Our target was the ligand-binding domain of an archaeal protein from the AsnC/Lrp family of transcription regulators. The site was a patch where two helices, their adjoining loops and a bit of strand came together, and the binder was an antibody Fv.

Here is the target sequence: MVIGVTMINVLPGYEKAAYRELKNIEGIKDVYHVFGEYDFVVIIDVKDLSILNAVVDRIRESETVTATQTIIGAEL

And here is the starting antibody: VH: QITLKESGPTLVKPTQTLTLTCTVSGFSVKKAIINWIRQPPGKALEWLGVIVKSDVTDYNAAFMSRLTITKDNSKNQVVLTMNNMDPVDTATYYCARVRFNEYGELEVYWGQGTLVTVSS VL: DIQMTQSPSSLSASVGDRVTITCKASQDISYGLAWYQQKPGKAPKLLIYDASTRATGVPDRFSGSGYGTDFTFTISSLQPEDIATYFCQQYEDLPYTFGQGTKLEIK

Backbone model:
């Protein structure tokens, strides 16, 4: 199992549309609208890294998304 | 070259349904952000709604009960449907694409617009 | 809905003049404001976004400023091709709303 945390920026004025798009993506566990440098933080919980990359690719498929940054969870 | 063109009837009778098609070229509608905006003669522009990837939409609440925006990815088109037309709906209707280019700069591409007149 | 009140409604100026148009929002819209130029029979053209950023290819004589509720659009030296209607648009909150426009004419 792989946990990814993806921080997302969207085009100004399209936050509500982007939120609904993110909620429709299989593999995203949680979607948070946040304050600060990014507009959203999503938690991705999937079987392996190739699926994680596919989920991030689906996030980027919309022109509402202007930037993403993904941090991959490590086991202790 | 990126282009958008609105097409549909130019005259509609009250109570009828308006269907307008935005045909795009030079990009795929699949991922694109497409807005519909109208301008009544001599008045300010009014935002009607937007469609993004996977048919996610936002509508202006003033029109939401009679407005539908859909995509046809295979035809590279976006369709506006507005029910129960009234003479106050007479306006020039535009579709517009909003995007960031590869340099992070905002670009907005408008269609030429189509005048729709609603009268008996 | 956020109302955009634009002034003046019309303006007549000479080539080379400095032209100033204002736009006031009924609520705080932060920097979420664009300025458009529209010539008769044409679709609008984006000039300024995020209150002060010039769109690609827009001449330096066009500028914008402001934050919150009070915004200013300036043409530093009016040119003959600048005859148009200019309007603001807020995109901070839905529905997006537009000013009524300022018709600019050359004396």
């Amino acid at each position: 199992m792989v946990i990814g945390v993806t921080m997302i920026n969207v085009l100004p004025g399209y936050e509500k549309a982007a939120y609904r798009e993110l909620k429709n993506i299989e593999g995203i566990k949680d979607v948070y609208h946040v304050f600060g440098e990014y507009d959203f933080v999503v938690i991705i919980d999937v079987k392996d890294l190739s699926i994680l990359n596919a989920v991030v690719d689906r996030i980027r498929e919309s022109e509402t998304v202007t930037a993403t940054q993904t941090i991959i969870g490590a086991e202790l | 070259q990126i282009t958008l063109k609105e097409s549909g009837p130019t005259l509609v009778k009250p109570t009828q349904t308006l269907t307008l098609t935005c045909t795009v070229s030079g990009f795929s509608v699949k991922k694109a952000i497409i807005n519909w905006i109208r301008q009544p003669p001599g008045k300010a522009l009014e935002w009607l709604g937007v469609i993004v990837k996977s048919d996610v939409t936002d509508y202006n609440a003033a029109f939401m009960s009679r407005l539908t925006i859909t995509k046809d990815n295979s035809k590279n088109q976006v369709v506006l449907t507005m029910n129960n037309m009234d003479p106050v709906d007479t306006a020039t209707y535009y579709c517009a694409r909003v995007r960031f280019n590869e340099y992070g700069e905002l670009e907005v591409y408008w269609g030429q617009g189509t005048l729709v007149t609603v009268s008996s | 809905d956020i109302q955009m009140t634009q002034s003046p409604s019309s303006l007549s100026a000479s080539v080379g003049d400095r032209v100033t148009i204002t736009c006031k929002a009924s609520q705080d819209i932060s920097y979420g404001l664009a300025w458009y130029q529209q010539k008769p029979g044409k679709a609008p053209k984006l000039l300024i976004y995020d209150a002060s950023t010039r769109a690609t290819g827009v001449p330096d004589r066009f500028s914008g400023s402001g934050y919150g509720t009070d915004f200013t659009f300036t043409i530093s030296s009016l040119q003959p091709e600048d005859i148009a209607t200019y309007f603001c648009q807020q995109y901070e909150d839905l529905p997006y709303t537009f000013g009524q426009g300022t018709k600019l004419e050359i004396k």

Antibody residues carry H: or L: for the heavy or light chain and are numbered sequentially along each chain, while target residues have no prefix. One target loop ran from L11 to Y14, leading into a helix bearing K16, A17, R20 and E21. Another helix presented R58 and E61, followed by the S62 to T64 loop and by T66 on a strand. However plausible they seem, all the structures and binding effects here were computed, not measured.

## Variant 1: H:31

For this binder, H:K31N was predicted to help binding greatly. In CDR-H1, lysine and asparagine alike rested against E61 and made a backbone-to-backbone hydrogen bond with E63. The contacts therefore did not explain the gain, though a shorter side chain may have been easier to hold in place. This variant became the parent sequence, the one on which further swaps were made.

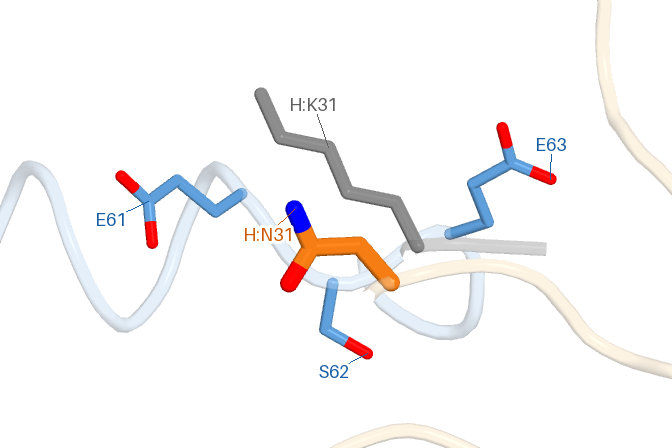
H:K31N is shown with the old side chain in gray, the new one in orange, and target residues E61, S62 and E63 in blue. These views use one predicted model apiece and draw its polar contacts as dashes; some don't hold up in repeat predictions, and the text doesn't count them.

## Variant 2: H:35 and H:52

Within the binder, the H:N35F and H:V52M swaps decreased its predicted affinity. The antibody settled into a different pose. H:N35 had hydrogen-bonded to Y14, which a phenylalanine side chain cannot do, and the new ring lay against L11 instead. In CDR-H2, H:V52 had touched A17, E21 and T64, whereas methionine met Y14, E63 and T64. Either larger side chain might have forced the shift, and neither was kept.

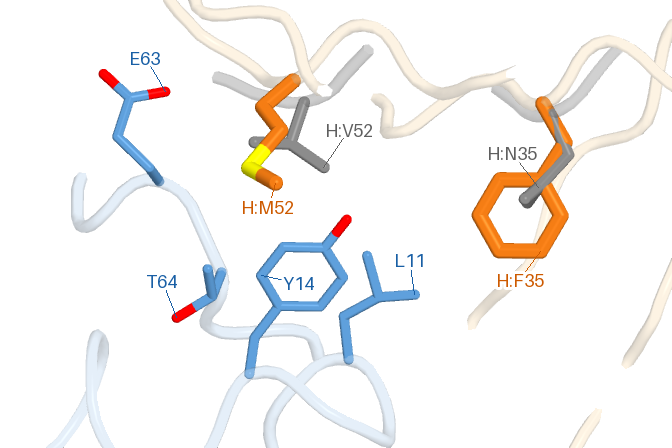
H:V52M and H:N35F appear near L11, Y14, E63 and T64, with the old binder laid onto the new pose.

## Variant 3: H:33, H:58, L:93 and L:94

Once H:I33L, H:D58E, L:D93N and L:L94Y were introduced, the antibody was predicted to bind far more weakly. It could not be placed reliably on the target, so only the old contacts offered clues. H:I33 had nestled against Y14, E63 and T64, H:D58 and L:D93 had formed salt bridges with R20 and K16 respectively, and L:L94 had grazed K16. Altered packing or the lost charge at L:93 may have mattered. The parent sequence stayed.

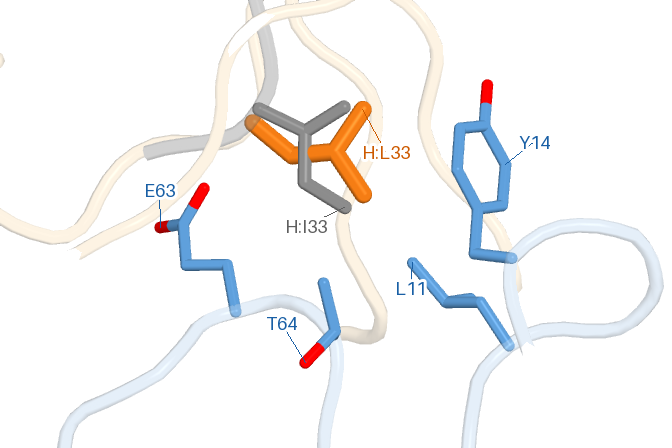
H:I33L is shown among L11, Y14, E63 and T64.

## Variant 4: H:33 and L:91

For this binder, H:I33T with L:Y91M was computed to hinder binding severely, and the pair was dropped. No trustworthy complex emerged. Threonine would have offered less nonpolar surface to Y14, E63 and T64, while methionine removed the CDR-L3 ring that had leaned on P12. Aromatic rings pair well with proline, so either loss could have been costly.

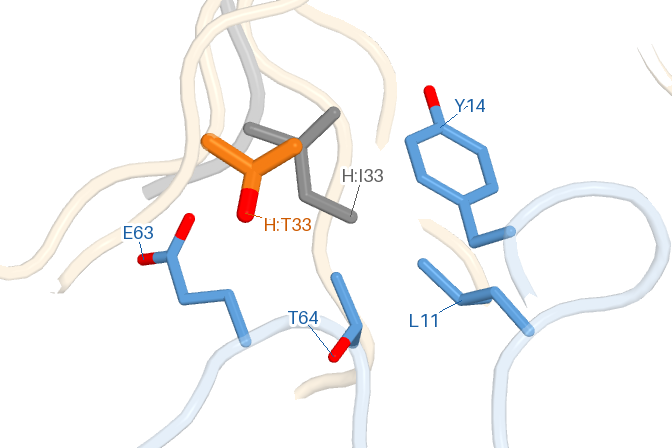
H:I33T is drawn with L11, Y14, E63 and T64.

## Variant 5: H:31 and H:58

The H:N31H and H:D58E swaps sharply decreased the binder's modelled affinity, leaving the parent sequence in place. Histidine put a ring where asparagine had fitted beside E61 and E63, and glutamate lengthened the acid that had paired with R20. With the new arrangement uncertain, the cause remained open.

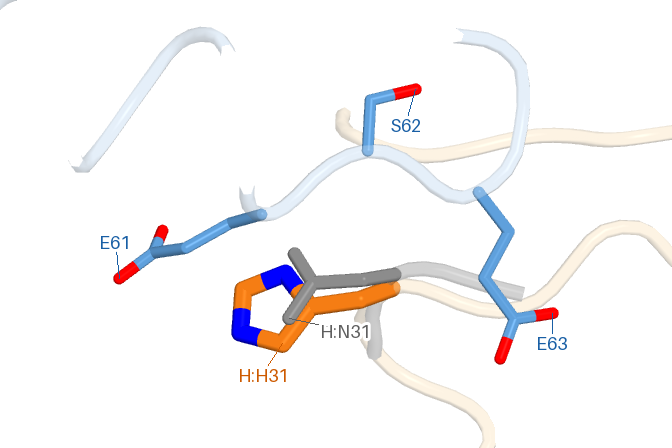
H:N31H appears beside E61, S62 and E63.

## Variant 6: H:53 and L:32

Once H:K53A and L:G32L were introduced, the antibody became a tighter binder in the prediction. H:K53 had touched E21 and S62, hydrogen-bonded to the backbone of R58, and bonded to E21 through its own backbone. Alanine kept only the S62 contact, but neighboring H:S54 gained a hydrogen bond to R58. In CDR-L1, leucine reached P12, where glycine had made no lasting contact. Covering that proline, or removing a positive charge near R58, could have helped. Both swaps entered the parent sequence.

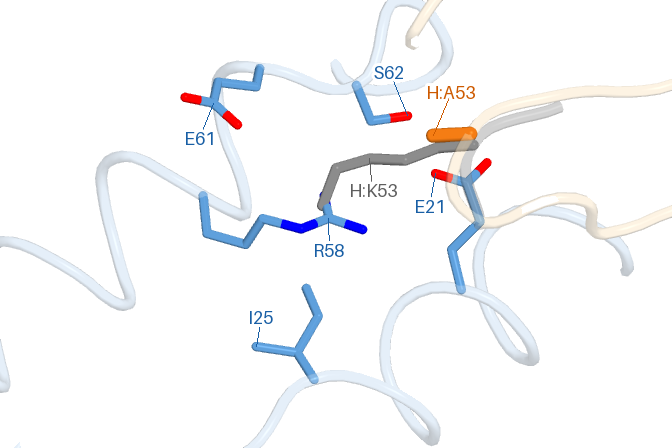
H:K53A is shown with E21, I25, R58, E61 and S62.

## Variant 7: H:52, H:53, H:58 and L:96

For this binder, combining H:V52T, H:A53S, H:D58E and L:Y96W was predicted to hinder binding greatly. H:T52 gave up A17 but hydrogen-bonded to E21, and H:S53 rested on E21 instead of S62. H:E58 kept the R20 salt bridge and added contact with A17. L:W96 lay against G13 and Y14 without tyrosine's hydrogen bond to the G13 backbone, and H:R99 gained a salt bridge to E63. These reasonable-looking contacts did not explain so large a drop. The parent sequence was unchanged.

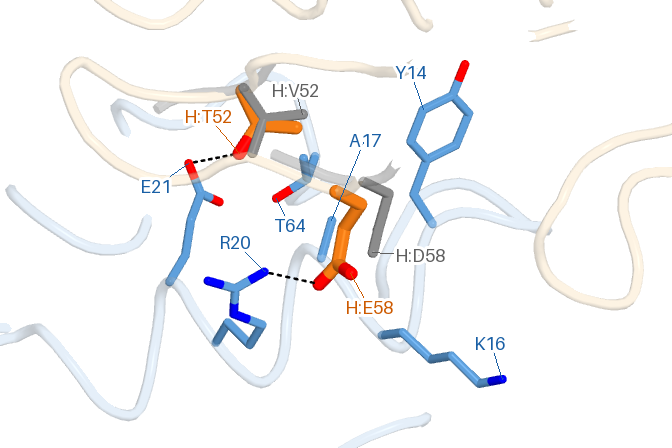
H:V52T and H:D58E appear with Y14, K16, A17, R20, E21 and T64.

## Variant 8: H:53 and H:57

Within the binder, H:A53K and H:T57Q greatly decreased the expected affinity, and neither was retained. Position H:57 bonded to R20 through its backbone with either side chain. The restored lysine traded S62 for E21 and brought its positive charge close to R58, while the bond from H:S54 to R58 disappeared. Repulsion was a likely contributor, although the lysine was not tested alone.

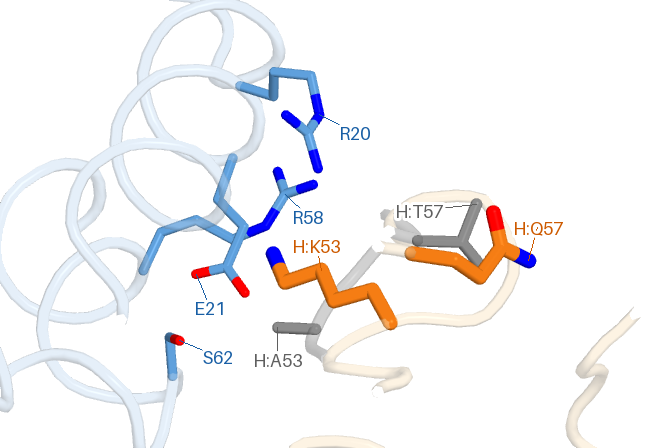
H:A53K and H:T57Q are drawn near R20, E21, R58 and S62.

## Variant 9: H:35 and H:58

With H:N35Y and H:D58Y introduced, the antibody was computed to be a far weaker binder, and the parent sequence stood. No dependable pose was found. Bulky rings had replaced both the amide that bonded to Y14 and the acid that paired with R20, suggesting that at least one of these polar partnerships mattered.

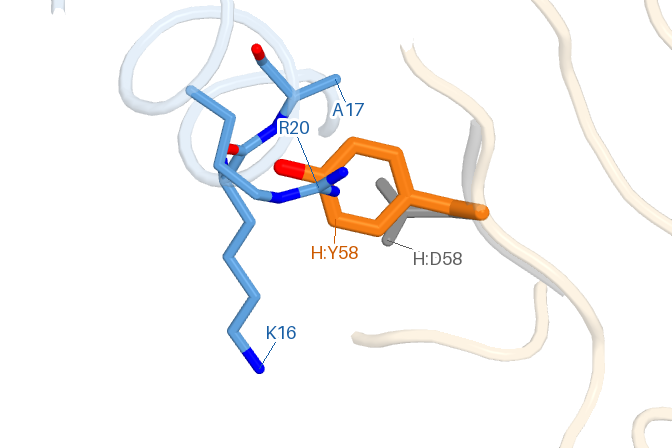
H:D58Y is shown near K16, A17 and R20, with the variant laid onto the parent's pose.

## Variant 10: H:56

For this binder, H:V56P alone was predicted to hinder binding severely. Valine had lain across A17, R20 and E21, but proline reached only the first two. H:V52 also lost E21, and the hydrogen bonds from H:S54 to R58 and from H:T57 to R20 vanished. Proline restricts the backbone, so it probably distorted CDR-H2. New contacts with Y14 from H:V50 and L:Y96 evidently did not compensate, and valine stayed.

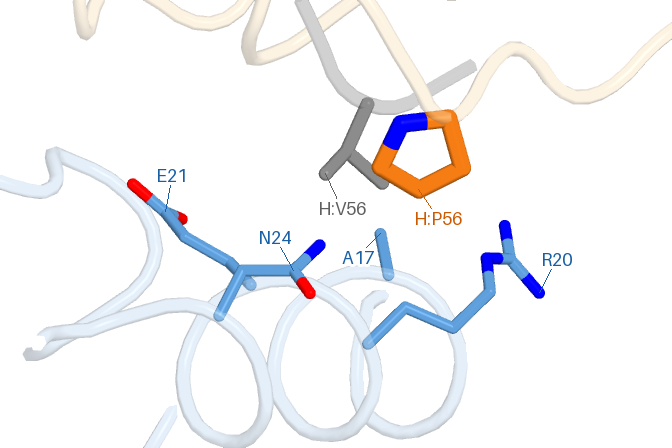
H:V56P appears alongside A17, R20, E21 and N24.

## Variant 11: H:32 and H:52

The H:A32V and H:V52I swaps strongly decreased the binder's predicted affinity and were discarded. H:V32 pressed against E63, which alanine had only brushed, H:I52 kept all of valine's partners, and H:R99 gained a salt bridge to E63. The contacts gave no clear reason for the loss, though the extra bulk may have strained the loops.

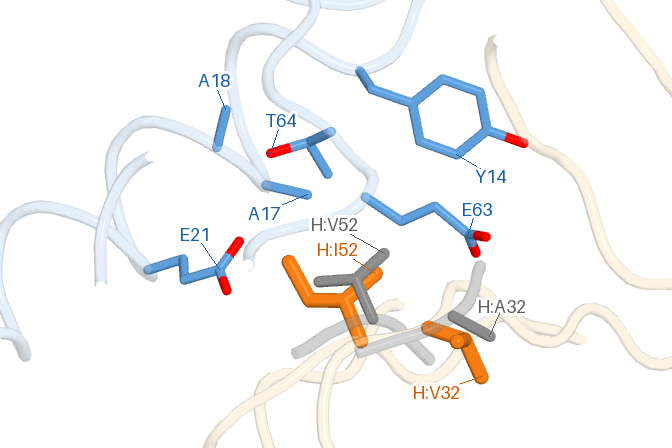
H:V52I and H:A32V are shown with Y14, A17, E21, E63 and T64.

## Variant 12: H:58 and L:91

Once H:D58N and L:Y91E were introduced, the antibody was expected to bind far more weakly. Its position on the target was unresolved. Asparagine removed the charge that had faced R20, and glutamate put a charge where a ring had covered nonpolar P12. Either could have been a poor match, and the parent sequence remained as it was.

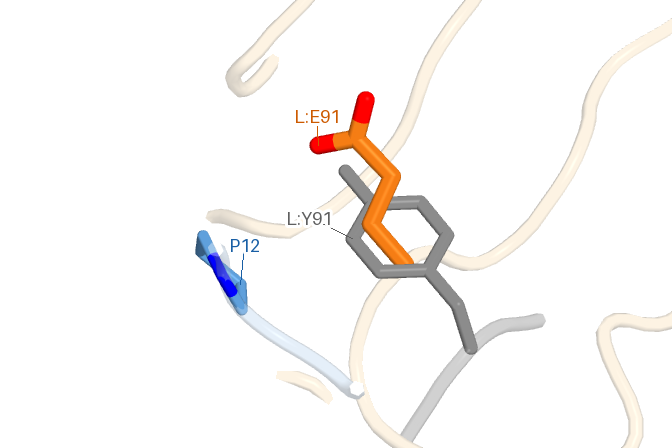
L:Y91E is drawn next to P12.

## Variant 13: H:52 and H:53

For this binder, H:V52I with H:A53T was modelled as a major hindrance to binding, and both were set aside. H:I52 held A17 and T64 but lost E21, while H:T53 touched E21 in place of S62. The backbone bond between H:N31 and E63 was lost, as was the bond from H:S54 to R58. Again, added bulk in this part of CDR-H2 seemed hard to accommodate.

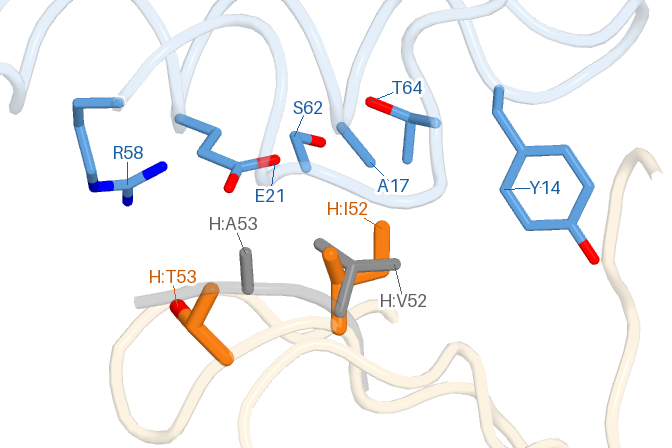
H:V52I and H:A53T appear among Y14, A17, E21, R58, S62 and T64.

## Variant 14: H:58 and H:100

Within the binder, the H:D58E and H:F100K swaps increased its computed affinity. The longer acid preserved the R20 salt bridge and also reached A17. In CDR-H3, lysine kept phenylalanine's contact with L11, presumably through its hydrocarbon stem, but lost T66. Meanwhile H:L106 met L11 and L:Y96 met Y14. H:D58E had also appeared in three variants with much weaker predicted binding, so it could not simply take the credit. Both swaps joined the parent sequence.

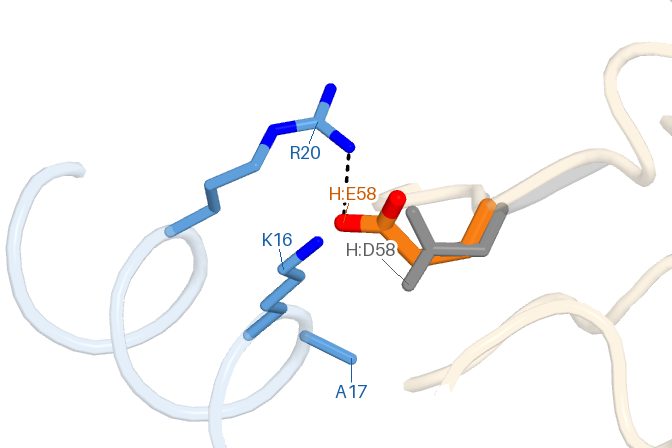
H:D58E is shown beside K16, A17 and R20.

## Variant 15: H:32 and H:33

Once H:A32H and H:I33R were introduced, the antibody became a far weaker binder in the prediction, and neither swap was kept. No reliable complex was obtained. Histidine enlarged a residue that had only skimmed E63, and arginine replaced the compact isoleucine against Y14, E63 and T64. Crowding may have outweighed any attraction between arginine and E63.

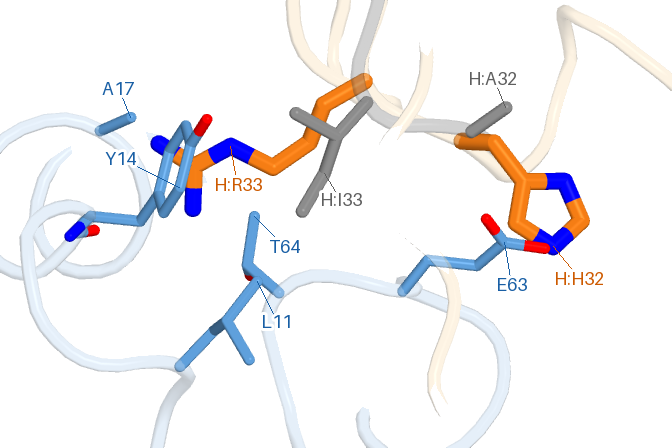
H:I33R and H:A32H appear near L11, Y14, A17, E63 and T64, with the variant laid onto the parent's pose.

## Variant 16: H:32, H:52, H:54 and L:96

For this binder, H:A32S, H:V52T, H:S54G and L:Y96W together were predicted to help binding, and all were carried forward. Threonine, similar in shape to valine, kept T64, gave up A17 and hydrogen-bonded to E21. H:S32 still only brushed E63, and at H:54 neither this parent's serine nor the new glycine held a steady contact. L:W96 lost tyrosine's hold on G13 and merely grazed Y14.

Elsewhere, the H:A53 backbone bonded to E21 and H:V98 gained L11 and Y14, while H:E58 left A17 and H:L106 left L11. Since H:V52T and L:Y96W had also been in variant 7, their company apparently mattered. Perhaps glycine let CDR-H2 settle around E21.

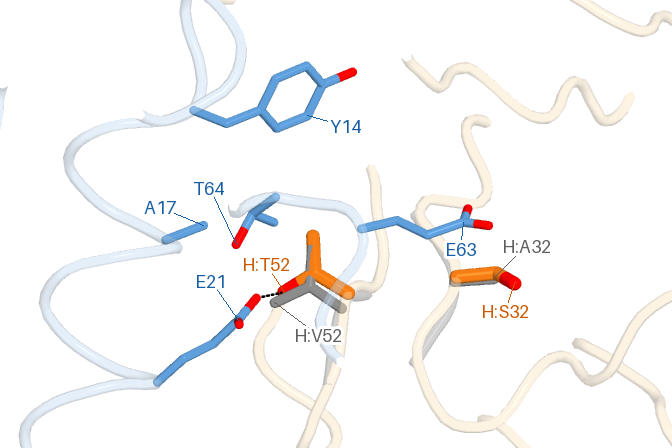
H:V52T and H:A32S are drawn with Y14, A17, E21, E63 and T64.

Variant 16 was the best design overall, with far stronger predicted binding than the start. Here is its sequence: VH: QITLKESGPTLVKPTQTLTLTCTVSGFSVKNSIINWIRQPPGKALEWLGVITAGDVTEYNAAFMSRLTITKDNSKNQVVLTMNNMDPVDTATYYCARVRKNEYGELEVYWGQGTLVTVSS VL: DIQMTQSPSSLSASVGDRVTITCKASQDISYLLAWYQQKPGKAPKLLIYDASTRATGVPDRFSGSGYGTDFTFTISSLQPEDIATYFCQQYEDLPWTFGQGTKLEIK

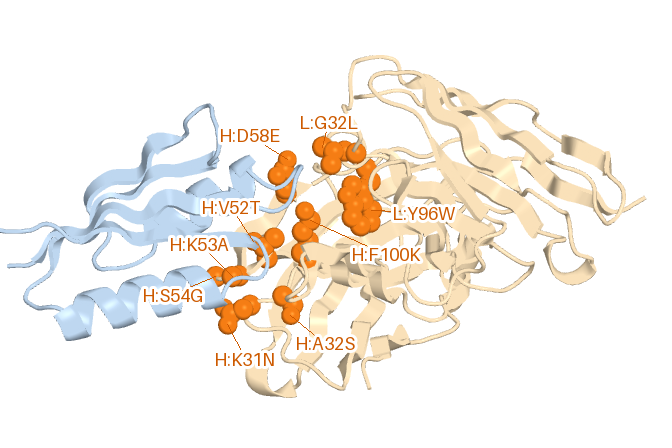
The whole final complex is shown with the target in pale blue, the binder in pale orange, and side chains that differ from the start as orange spheres.

So what did this target want from a binder? Around L11, P12 and Y14, the predictions favored nonpolar cover from H:I33, H:V50, H:V98, L:L32 and L:L94, with a small amide at H:35 bonding to Y14. Either phenylalanine or lysine at H:100 could lie against L11. Beside E61 and E63, they favored asparagine over lysine at H:31, the one gain traced to a single swap, while H:R97 and H:R99 supplied positive partners for E63.

Along the helix bearing R20 and E21, the predictions favored a compact CDR-H2: threonine or valine at H:52, alanine at H:53, valine at H:56, and backbone hydrogen bonds from H:53 and H:57. Every parent sequence kept an acid at H:58 and tyrosine at L:91, although neither was among the final design's main contacts.

The clearest thing to avoid was proline at H:56. With less certainty, because the swaps came in groups, the predictions also argued against replacing H:I33, placing rings at H:35, adding bulk at H:32, H:52 or H:53, and bringing positive charge close to the target's R58.